# Editing a minibinder against cyclopropane-fatty-acyl-phospholipid synthase

The target is cyclopropane-fatty-acyl-phospholipid synthase from Pseudoalteromonas sp. BSi20652.

Target sequence: MDKVSSLNCEQSTSWLTSTYKKLVIKAFSTIETGQIVLIEGNERIVFGDELSDLKATITVNDKAMYKAFALSGSVGAGEAYILGYWSCDNLTSFIEIFAINEKQLDEFEKNLHSLVISHTASII

Starting minibinder: DVILRRYRLVERVYGERHGELPPEFRRASAEARGRVVYARERRRGRSEEEALRAAREAVREIL

Structure prediction before any mutation:
Amino acid sequence: MDKVSSLNCEQSTSWLTSTYKKLVIKAFSTIETGQIVLIEGNERIVFGDELSDLKATITVNDKAMYKAFALSGSVGAGEAYILGYWSCDNLTSFIEIFAINEKQLDEFEKNLHSLVISHTASII
Amino acid sequence: DVILRRYRLVERVYGERHGELPPEFRRASAEARGRVVYARERRRGRSEEEALRAAREAVREIL
């Protein structure tokens, strides 16, 4: 899995961007309550409960958003939003969805941290 | 309270480098916090009036 993050050179920093994107998608996949729709170019991915009235649609305007989300969490997400790297049709609902799913997202982050530490150790 | 903690962190970091956060980000954070607090208080058995009061306070703390 960690080796998959070293991807082809489709874009100038494509392997790093692909890794961050995969991490963000994995995190969003933990969402159980509410619905997030992620749009990047022609790609559209739906997370959570498709029937939920609590919904936010995120449009990725710059792939640098994935690095900000993956590495810096809420701070990176906020700054990336202000810089225009992503937009959202309902920012209130987006924030609410992530708060409601905090337990699942927190558990993912802890597991990811442990995985990153193991990967770093094996490289040494 | 994850919304308040995360909002305060973003506000501090952004404020030190760029000034005050855009109004839409502040409003959205405040509204989301109000929704979460309202729902939580209702689940605890609080009346609608009590839950609304708590939600308004939660909104005001960000705004």
């Amino acid at each position: 899995m960690d080796k998959v993050s070293s991807l082809n050179c489709e874009q100038s920093t494509s392997w790093l961007t692909s890794t961050y994107k995969k991490l963000v998608i994995k995190a969003f996949s933990t969402i159980e309550t509410g619905q997030i729709v992620l749009i990047e170019g022609n790609e559209r991915i739906v997370f959570g409960d498709e029937l939920s009235d609590l919904k936010a649609t995120i449009t990725v305007n710059d792939k640098a958003m994935y690095k900000a989300f993956a590495l810096s969490g809420s701070v990176g997400a906020g700054e990336a939003y202000i810089l225009g790297y992503w937009s959202c049709d309902n920012l209130t609902s987006f924030i609410e969805i992530f708060a409601i799913n905090e337990k699942q997202l927190d558990e993912f982050e802890k597991n990811l941290h442990s995985l990153v530490i193991s990967h770093t150790a094996s490289i040494i | 309270d994850v919304i308040l903690r995360r909002y305060r962190l973003v506000e501090r970091v952004y404020g030190e480098r760029h000034g005050e956060l855009p109004p839409e980000f502040r409003r959205a954070s405040a509204e989301a916090r109000g929704r979460v607090v309202y729902a939580r208080e209702r689940r605890r058995g609080r009346s609608e009036e009590e839950a609304l009061r708590a939600a308004r306070e939660a909104v005001r703390e960000i705004l």

Every structure and outcome here is a computed prediction, not a measurement.

## Step 1: L9→F, A28→D, R35→D

How do these substitutions change predicted affinity? It falls sharply, so the starting design remains the current lead.

The binder's L9 rests on target V75, its A28 on target L91 and T92, and its R35 forms a salt bridge with target E96. The variant has no reliable placement. Putting negative charges beside a leucine and a glutamate plausibly contributes.

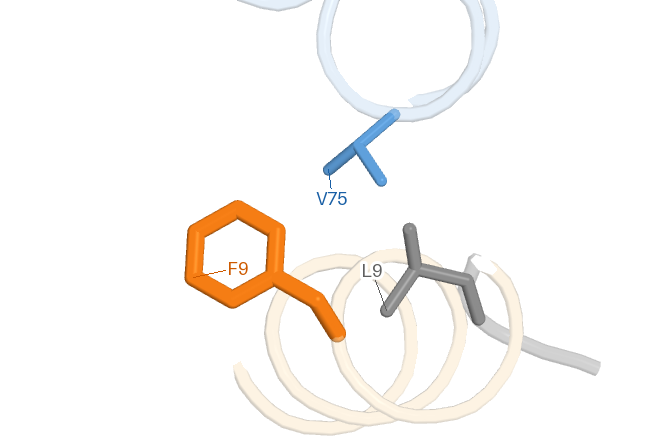
L9→F near target V75, overlaid on the earlier pose, with the old side chain gray, the new orange and the target blue. Only one of the repeated predictions is pictured each time, with dashes for its possible hydrogen bonds; the description keeps to bonds found in a majority of the models.

## Step 2: Y14→R, P22→I, S29→T

What happens to binding with this trio? Predicted binding weakens, and the lead stays.

Binder I22 keeps proline's contact with target I82, but R14 loses tyrosine's, perhaps because a charged side chain suits that greasy spot poorly. T29, like serine, only grazes target I95. The binder shifts, gaining packing through F25 but losing some through V2 and I3.

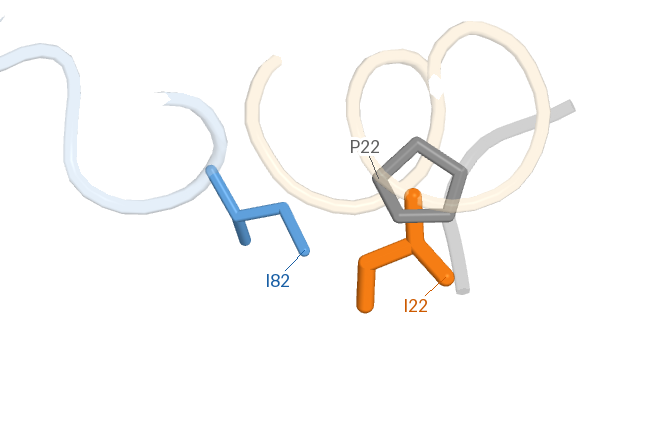
P22→I beside target I82.

## Step 3: I3→R, L9→W, V13→I

Should we expect these to boost binding? No, expect a steep decline; none is kept.

The binder docks differently. R3 gives up isoleucine's nonpolar packing on target I95 and A99. Positions 9 and 13 both leave target V75: W9 meets target A27 and F98, with a backbone hydrogen bond to target E109, while I13 lands on target I95.

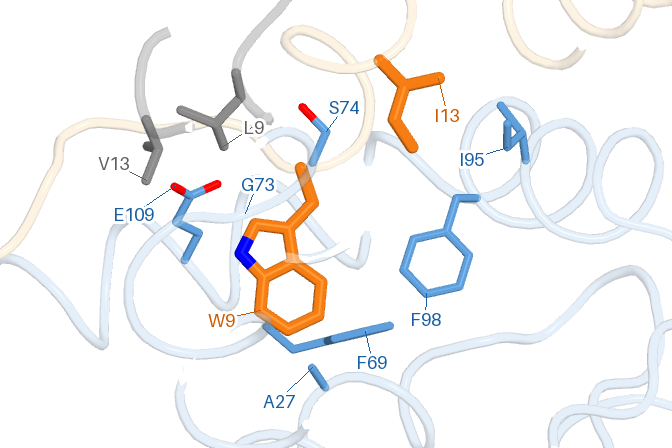
L9→W and V13→I near target A27, I95, F98 and E109, with the old binder overlaid on the new pose.

## Step 4: F25→N, S29→R

Could this pair weaken the interaction? Yes, it is predicted to weaken it greatly, and is dropped.

Binder F25 lies against target G78, where the lack of a side chain leaves room for a ring. Small, polar asparagine probably cannot fill that space, and arginine may crowd target I95, which serine just brushes. No dependable complex emerges.

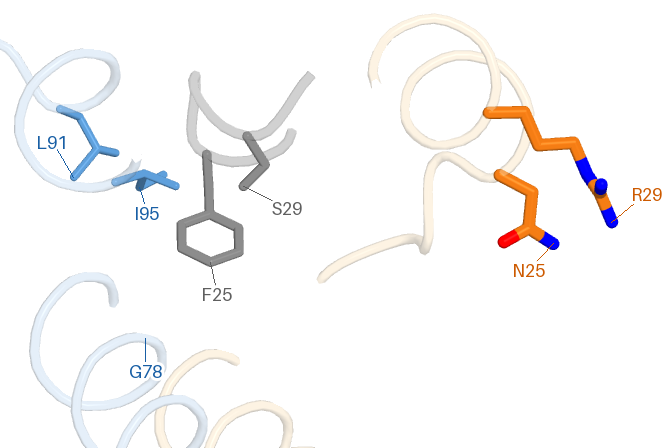
F25→N and S29→R on the earlier pose, near target G78, L91 and I95.

## Step 5: L9→F, A32→T, R35→L

Does this variant bind less or more avidly than the current lead? Far less avidly, by prediction, so the lead holds.

Its docking is uncertain. Binder A32 nestles among target T92, I95 and E96, where branched threonine may not fit. Leucine cannot reproduce R35's polar bonds to target S93 and E96. The effect of F9 near target V75 cannot be separated out.

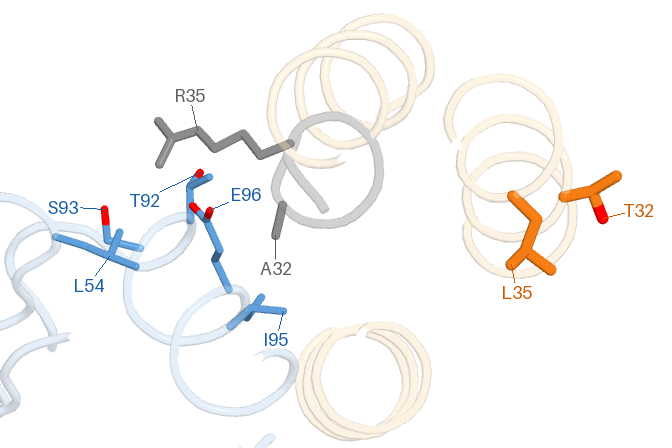
R35→L and A32→T on the earlier pose, near target T92, S93, I95 and E96.

## Step 6: R6→L, H18→P, V36→T

Do these give better affinity than the current lead has? No, predicted affinity is much poorer, and they are discarded.

The variant finds no convincing position. Leucine cannot make a side-chain hydrogen bond to target S74, R6's partner, and proline may distort the end of the first helix. Binder H18 and V36 had only glancing contacts to lose.

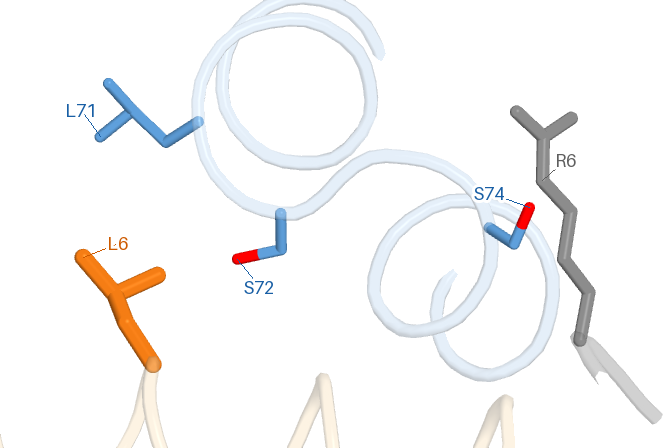
R6→L on the earlier pose, near target L71, S72 and S74.

## Step 7: R6→N, V10→I, Y14→H

Which way does predicted affinity move here? It rises, and this variant becomes the current lead.

Binder N6 preserves the hydrogen bond to target S74, and H14 keeps a ring against target I82. I10, one carbon larger than valine, holds target V75 and also reaches target G78. That extra packing may help, though no substitution is tested alone.

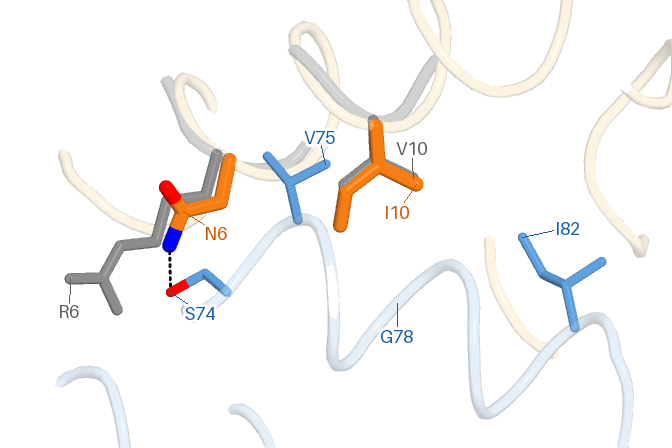
V10→I and R6→N with target S74, V75, G78 and I82.

## Step 8: E24→V, A28→L

What happens if we go with this pair? Modelled binding gets much weaker, leaving the lead unchanged.

Binder E24 only skims target Y81 and L91, but A28 sits directly against target L91 and T92. Leucine may be too bulky there, although there is no trustworthy pose to confirm it.

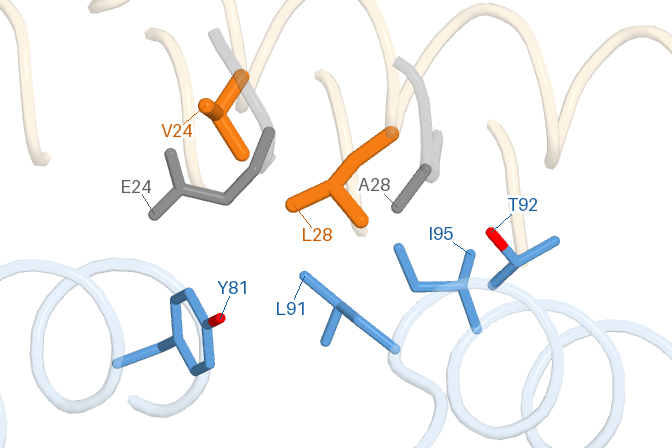
A28→L and E24→V on the earlier pose, near target Y81, L91 and T92.

## Step 9: V13→M, L21→F, R35→N

Is a boost likely from these three? No, expect a large drop; the lead stands.

Binder M13 loses target V75, and F21 makes no lasting contact. N35 hydrogen-bonds to target E96 but, being shorter and neutral, forfeits the salt bridge and the contacts with target T92 and S93. Binder F25 gains packing, while V2, I3 and I10 lose some.

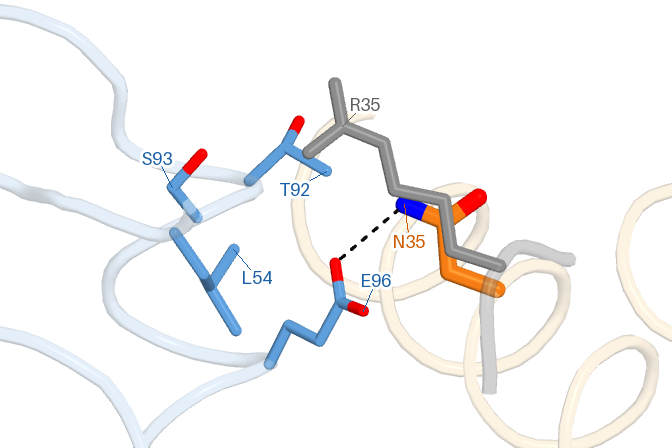
R35→N with target T92, S93 and E96.

## Step 10: R17→K, R33→N

Could these weaken the interaction? Unlikely; they are predicted to strengthen it, and both join the current lead.

The contacts do not explain why. Binder K17 loses arginine's salt bridge to target E79, I10 slips off target G78, and position 33 has no stable partner before or after.

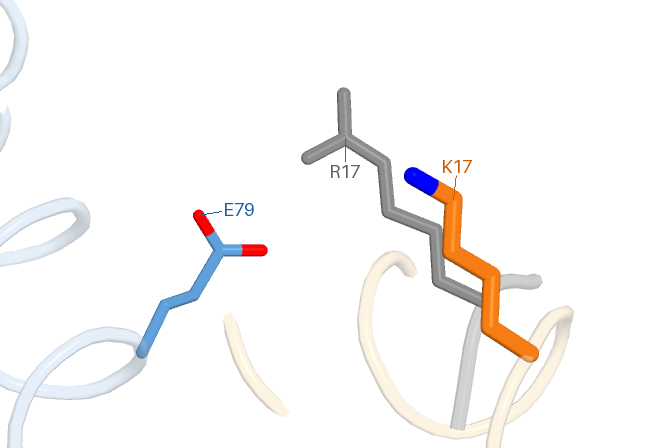
R17→K near target E79.

## Step 11: I3→V, S29→I

Is binding less or more avid with this pair? Less avid in the prediction, so it is set aside.

The shorter V3 keeps target I95 but loses target A99. I29 now presses on target I95, and binder F25 gains packing, yet binder A28 leaves target T92. Added bulk at 29 may nudge the second helix out of place.

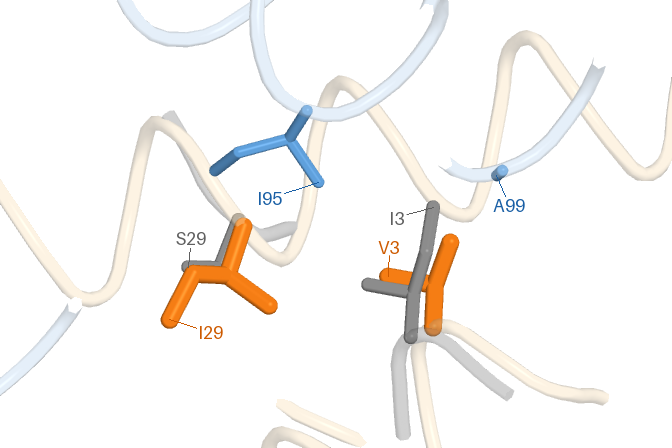
I3→V and S29→I with target I95 and A99.

## Step 12: E24→A, E31→L, R35→H

Does this set improve on the lead's affinity? No, computed affinity is far poorer, and the lead stays.

In the lead, E24 hydrogen-bonds to target Y81 and E31 to target T92. Neither new side chain can do that, while histidine lacks R35's reach and dependable charge for target E96. Those losses may explain why no clear pose appears.

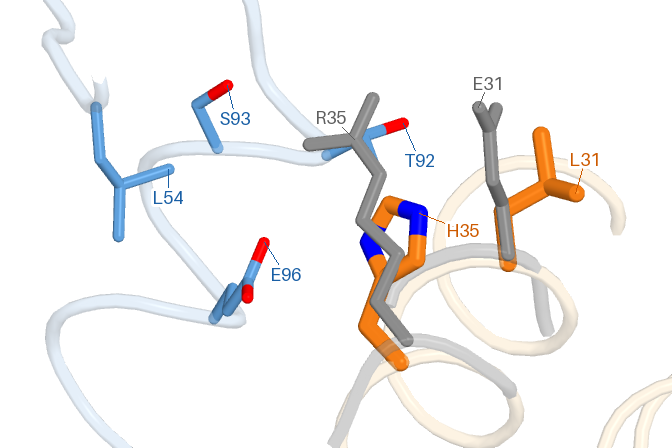
R35→H and E31→L on the earlier pose, near target T92, S93 and E96.

## Step 13: P22→A, E24→Q, S29→R

How does predicted affinity respond to these? It falls steeply, and none carries forward.

Locally, little changes: A22 still touches target I82, Q24 still hydrogen-bonds to target Y81, and R29 grazes target I95. Binder L21 and F25 gain packing, but V2 leaves target A99 and E102, and I3 leaves target I95. Loosening the start of the first helix may be the cost.

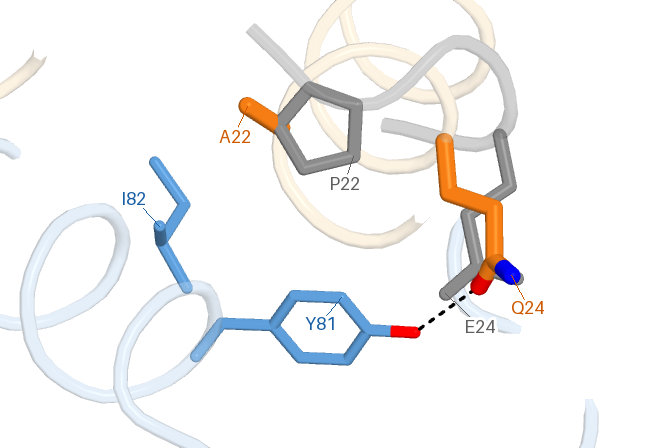
E24→Q and P22→A with target Y81 and I82.

## Step 14: E24→V, A32→N, R35→K

What becomes of binding with this combination? It is predicted to get far weaker, so the lead remains.

No reliable complex forms. Valine cannot keep E24's hydrogen bond to target Y81, and asparagine may overfill A32's niche. Lysine stays positive but lacks arginine's broad tip, which probably helps engage target S93 and E96 together.

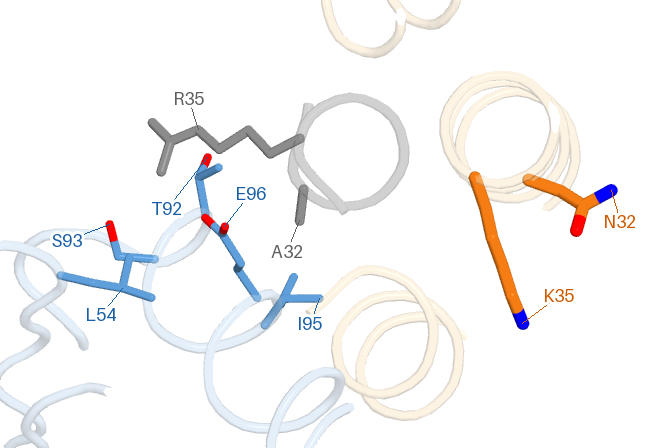
A32→N and R35→K on the earlier pose, near target T92, S93, I95 and E96.

## Step 15: L9→M, L21→F, F25→A

Should these boost binding? No, expect a severe decline; they are dropped.

The variant cannot be placed with confidence. Alanine removes the ring covering target G78 and Y81, a likely cause, though the changes near target V75 and I82 could also matter.

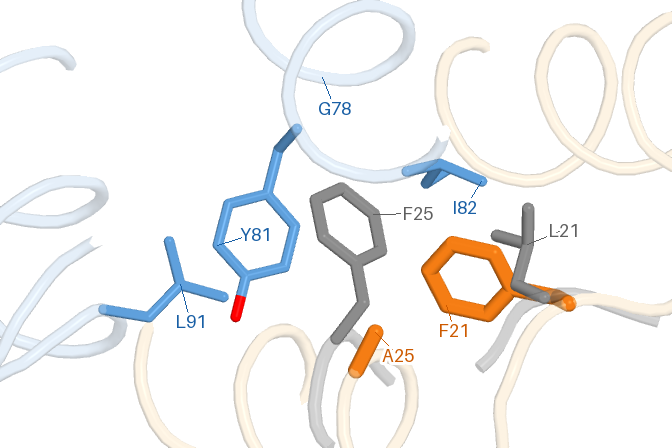
F25→A and L21→F on the earlier pose, near target G78, Y81, I82 and L91.

## Step 16: I3→V, L9→A, E20→P

Might this trio weaken the interaction? Unlikely; the modelled interaction strengthens, making this the current lead.

V3 keeps target I95 but not A99, A9 nearly withdraws from target V75, and position 20 still has no firm contact. Meanwhile, binder I10 regains target G78 and F25 reaches target L91. Smaller side chains may let the helices settle, or proline may stiffen the loop. I3→V also appears in step 11's decline, so it earns no credit alone.

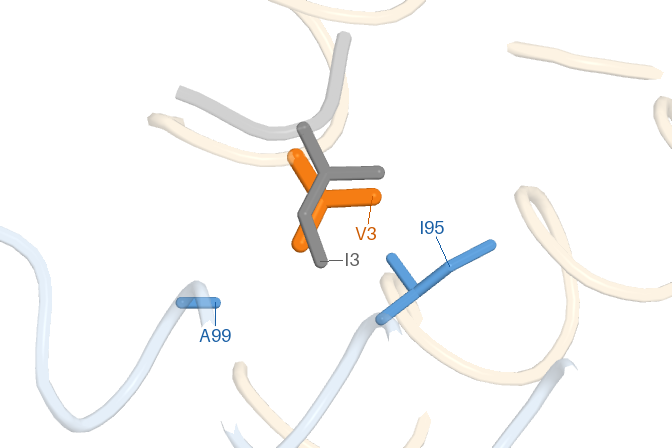
I3→V with target I95 and A99.

## Step 17: A28→Y, E31→P

Does this pair bring better affinity? No, predicted affinity is much poorer, and the lead holds.

The binder adopts another pose, with Y28 against target T92, I95 and E96, hydrogen-bonding to the last. P31 loses glutamate's hydrogen bond to target T92. Tyrosine probably outgrows alanine's space, and proline may kink the helix.

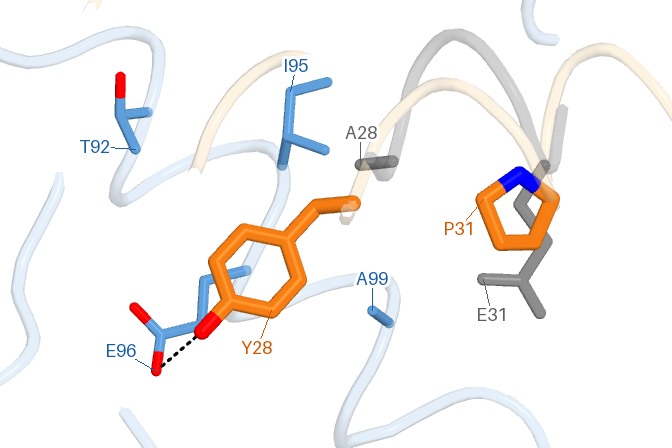
A28→Y and E31→P near target T92, I95 and E96, with the old binder overlaid on the new pose.

## Step 18: V2→E, V36→I

Would this variant bind less or more avidly? Less avidly, as computed, so it is not kept.

Binder I36 extends valine's packing from target E96 to target A99 and I100. However, E2 loses target A99 and puts a negative charge beside target E102. That repulsion plausibly outweighs the gain.

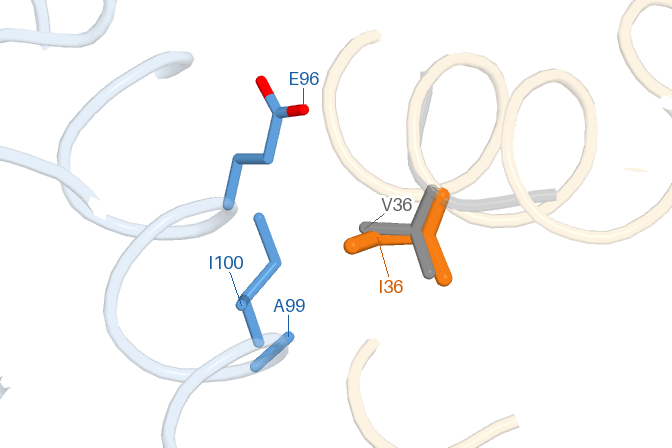
V36→I with target E96, A99 and I100.

## Step 19: R5→I, I10→V, V36→Q

What do these do to predicted affinity? It falls sharply, and the lead is retained.

The binder shifts. Uncharged I5 trades the salt bridge with target E102 for packing on target I95, V10 touches target S74 and V75 but not G78, and Q36 merely brushes the surface. Binder E24 gains target Y81, but V2 and V3 lose their contacts, suggesting the salt bridge helps anchor that end.

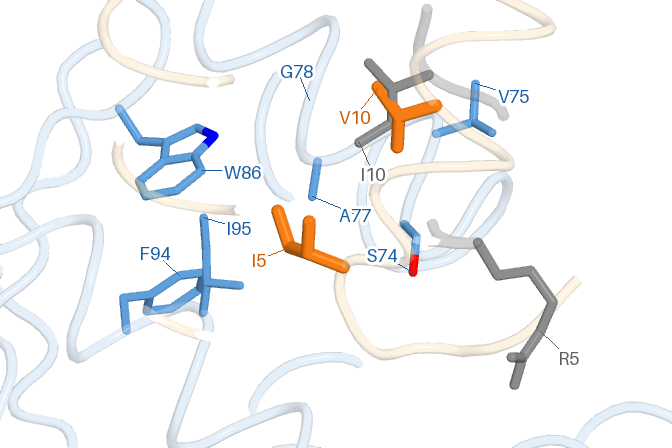
I10→V and R5→I with target S74, V75, G78 and I95.

## The resulting design

The best design comes from step 16 and is predicted to bind far better than the start. It carries I3→V, R6→N, L9→A, V10→I, Y14→H, R17→K, E20→P and R33→N. In its final model, K17 does form the salt bridge to target E79 that is missing in step 10.

Final sequence: DVVLRNYRAIERVHGEKHGPLPPEFRRASAEANGRVVYARERRRGRSEEEALRAAREAVREIL

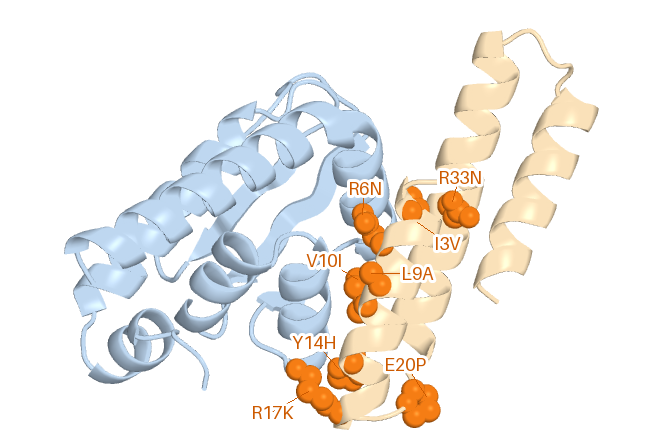
The final complex, with the target pale blue, the binder pale orange and changed side chains as orange spheres.

## What this target wants

Substitutions always come in groups here, so preferences at single positions are inferences.

On the binder's first helix, the predictions favor modest nonpolar side chains at 2 and 3 against target A99 and I95, and at 10 and 13 against target V75. They also favor arginine at 5 for target E102, a hydrogen-bonding residue at 6 for target S74, and a ring at 14, which joins loop residue P22 on target I82. Position 9 can be small.

On the second helix, they favor F25 over target G78, Y81 and L91, alanines at 28 and 32 for a close fit, E31 for target T92, and R35 for target S93 and E96. Every variant replacing one of these fares much worse.

The predictions argue against bulk at 28, 29 and 32, proline within the helices, and negative charge facing target E96 or E102. Extra packing does not appear to pay when it unseats the start of the first helix.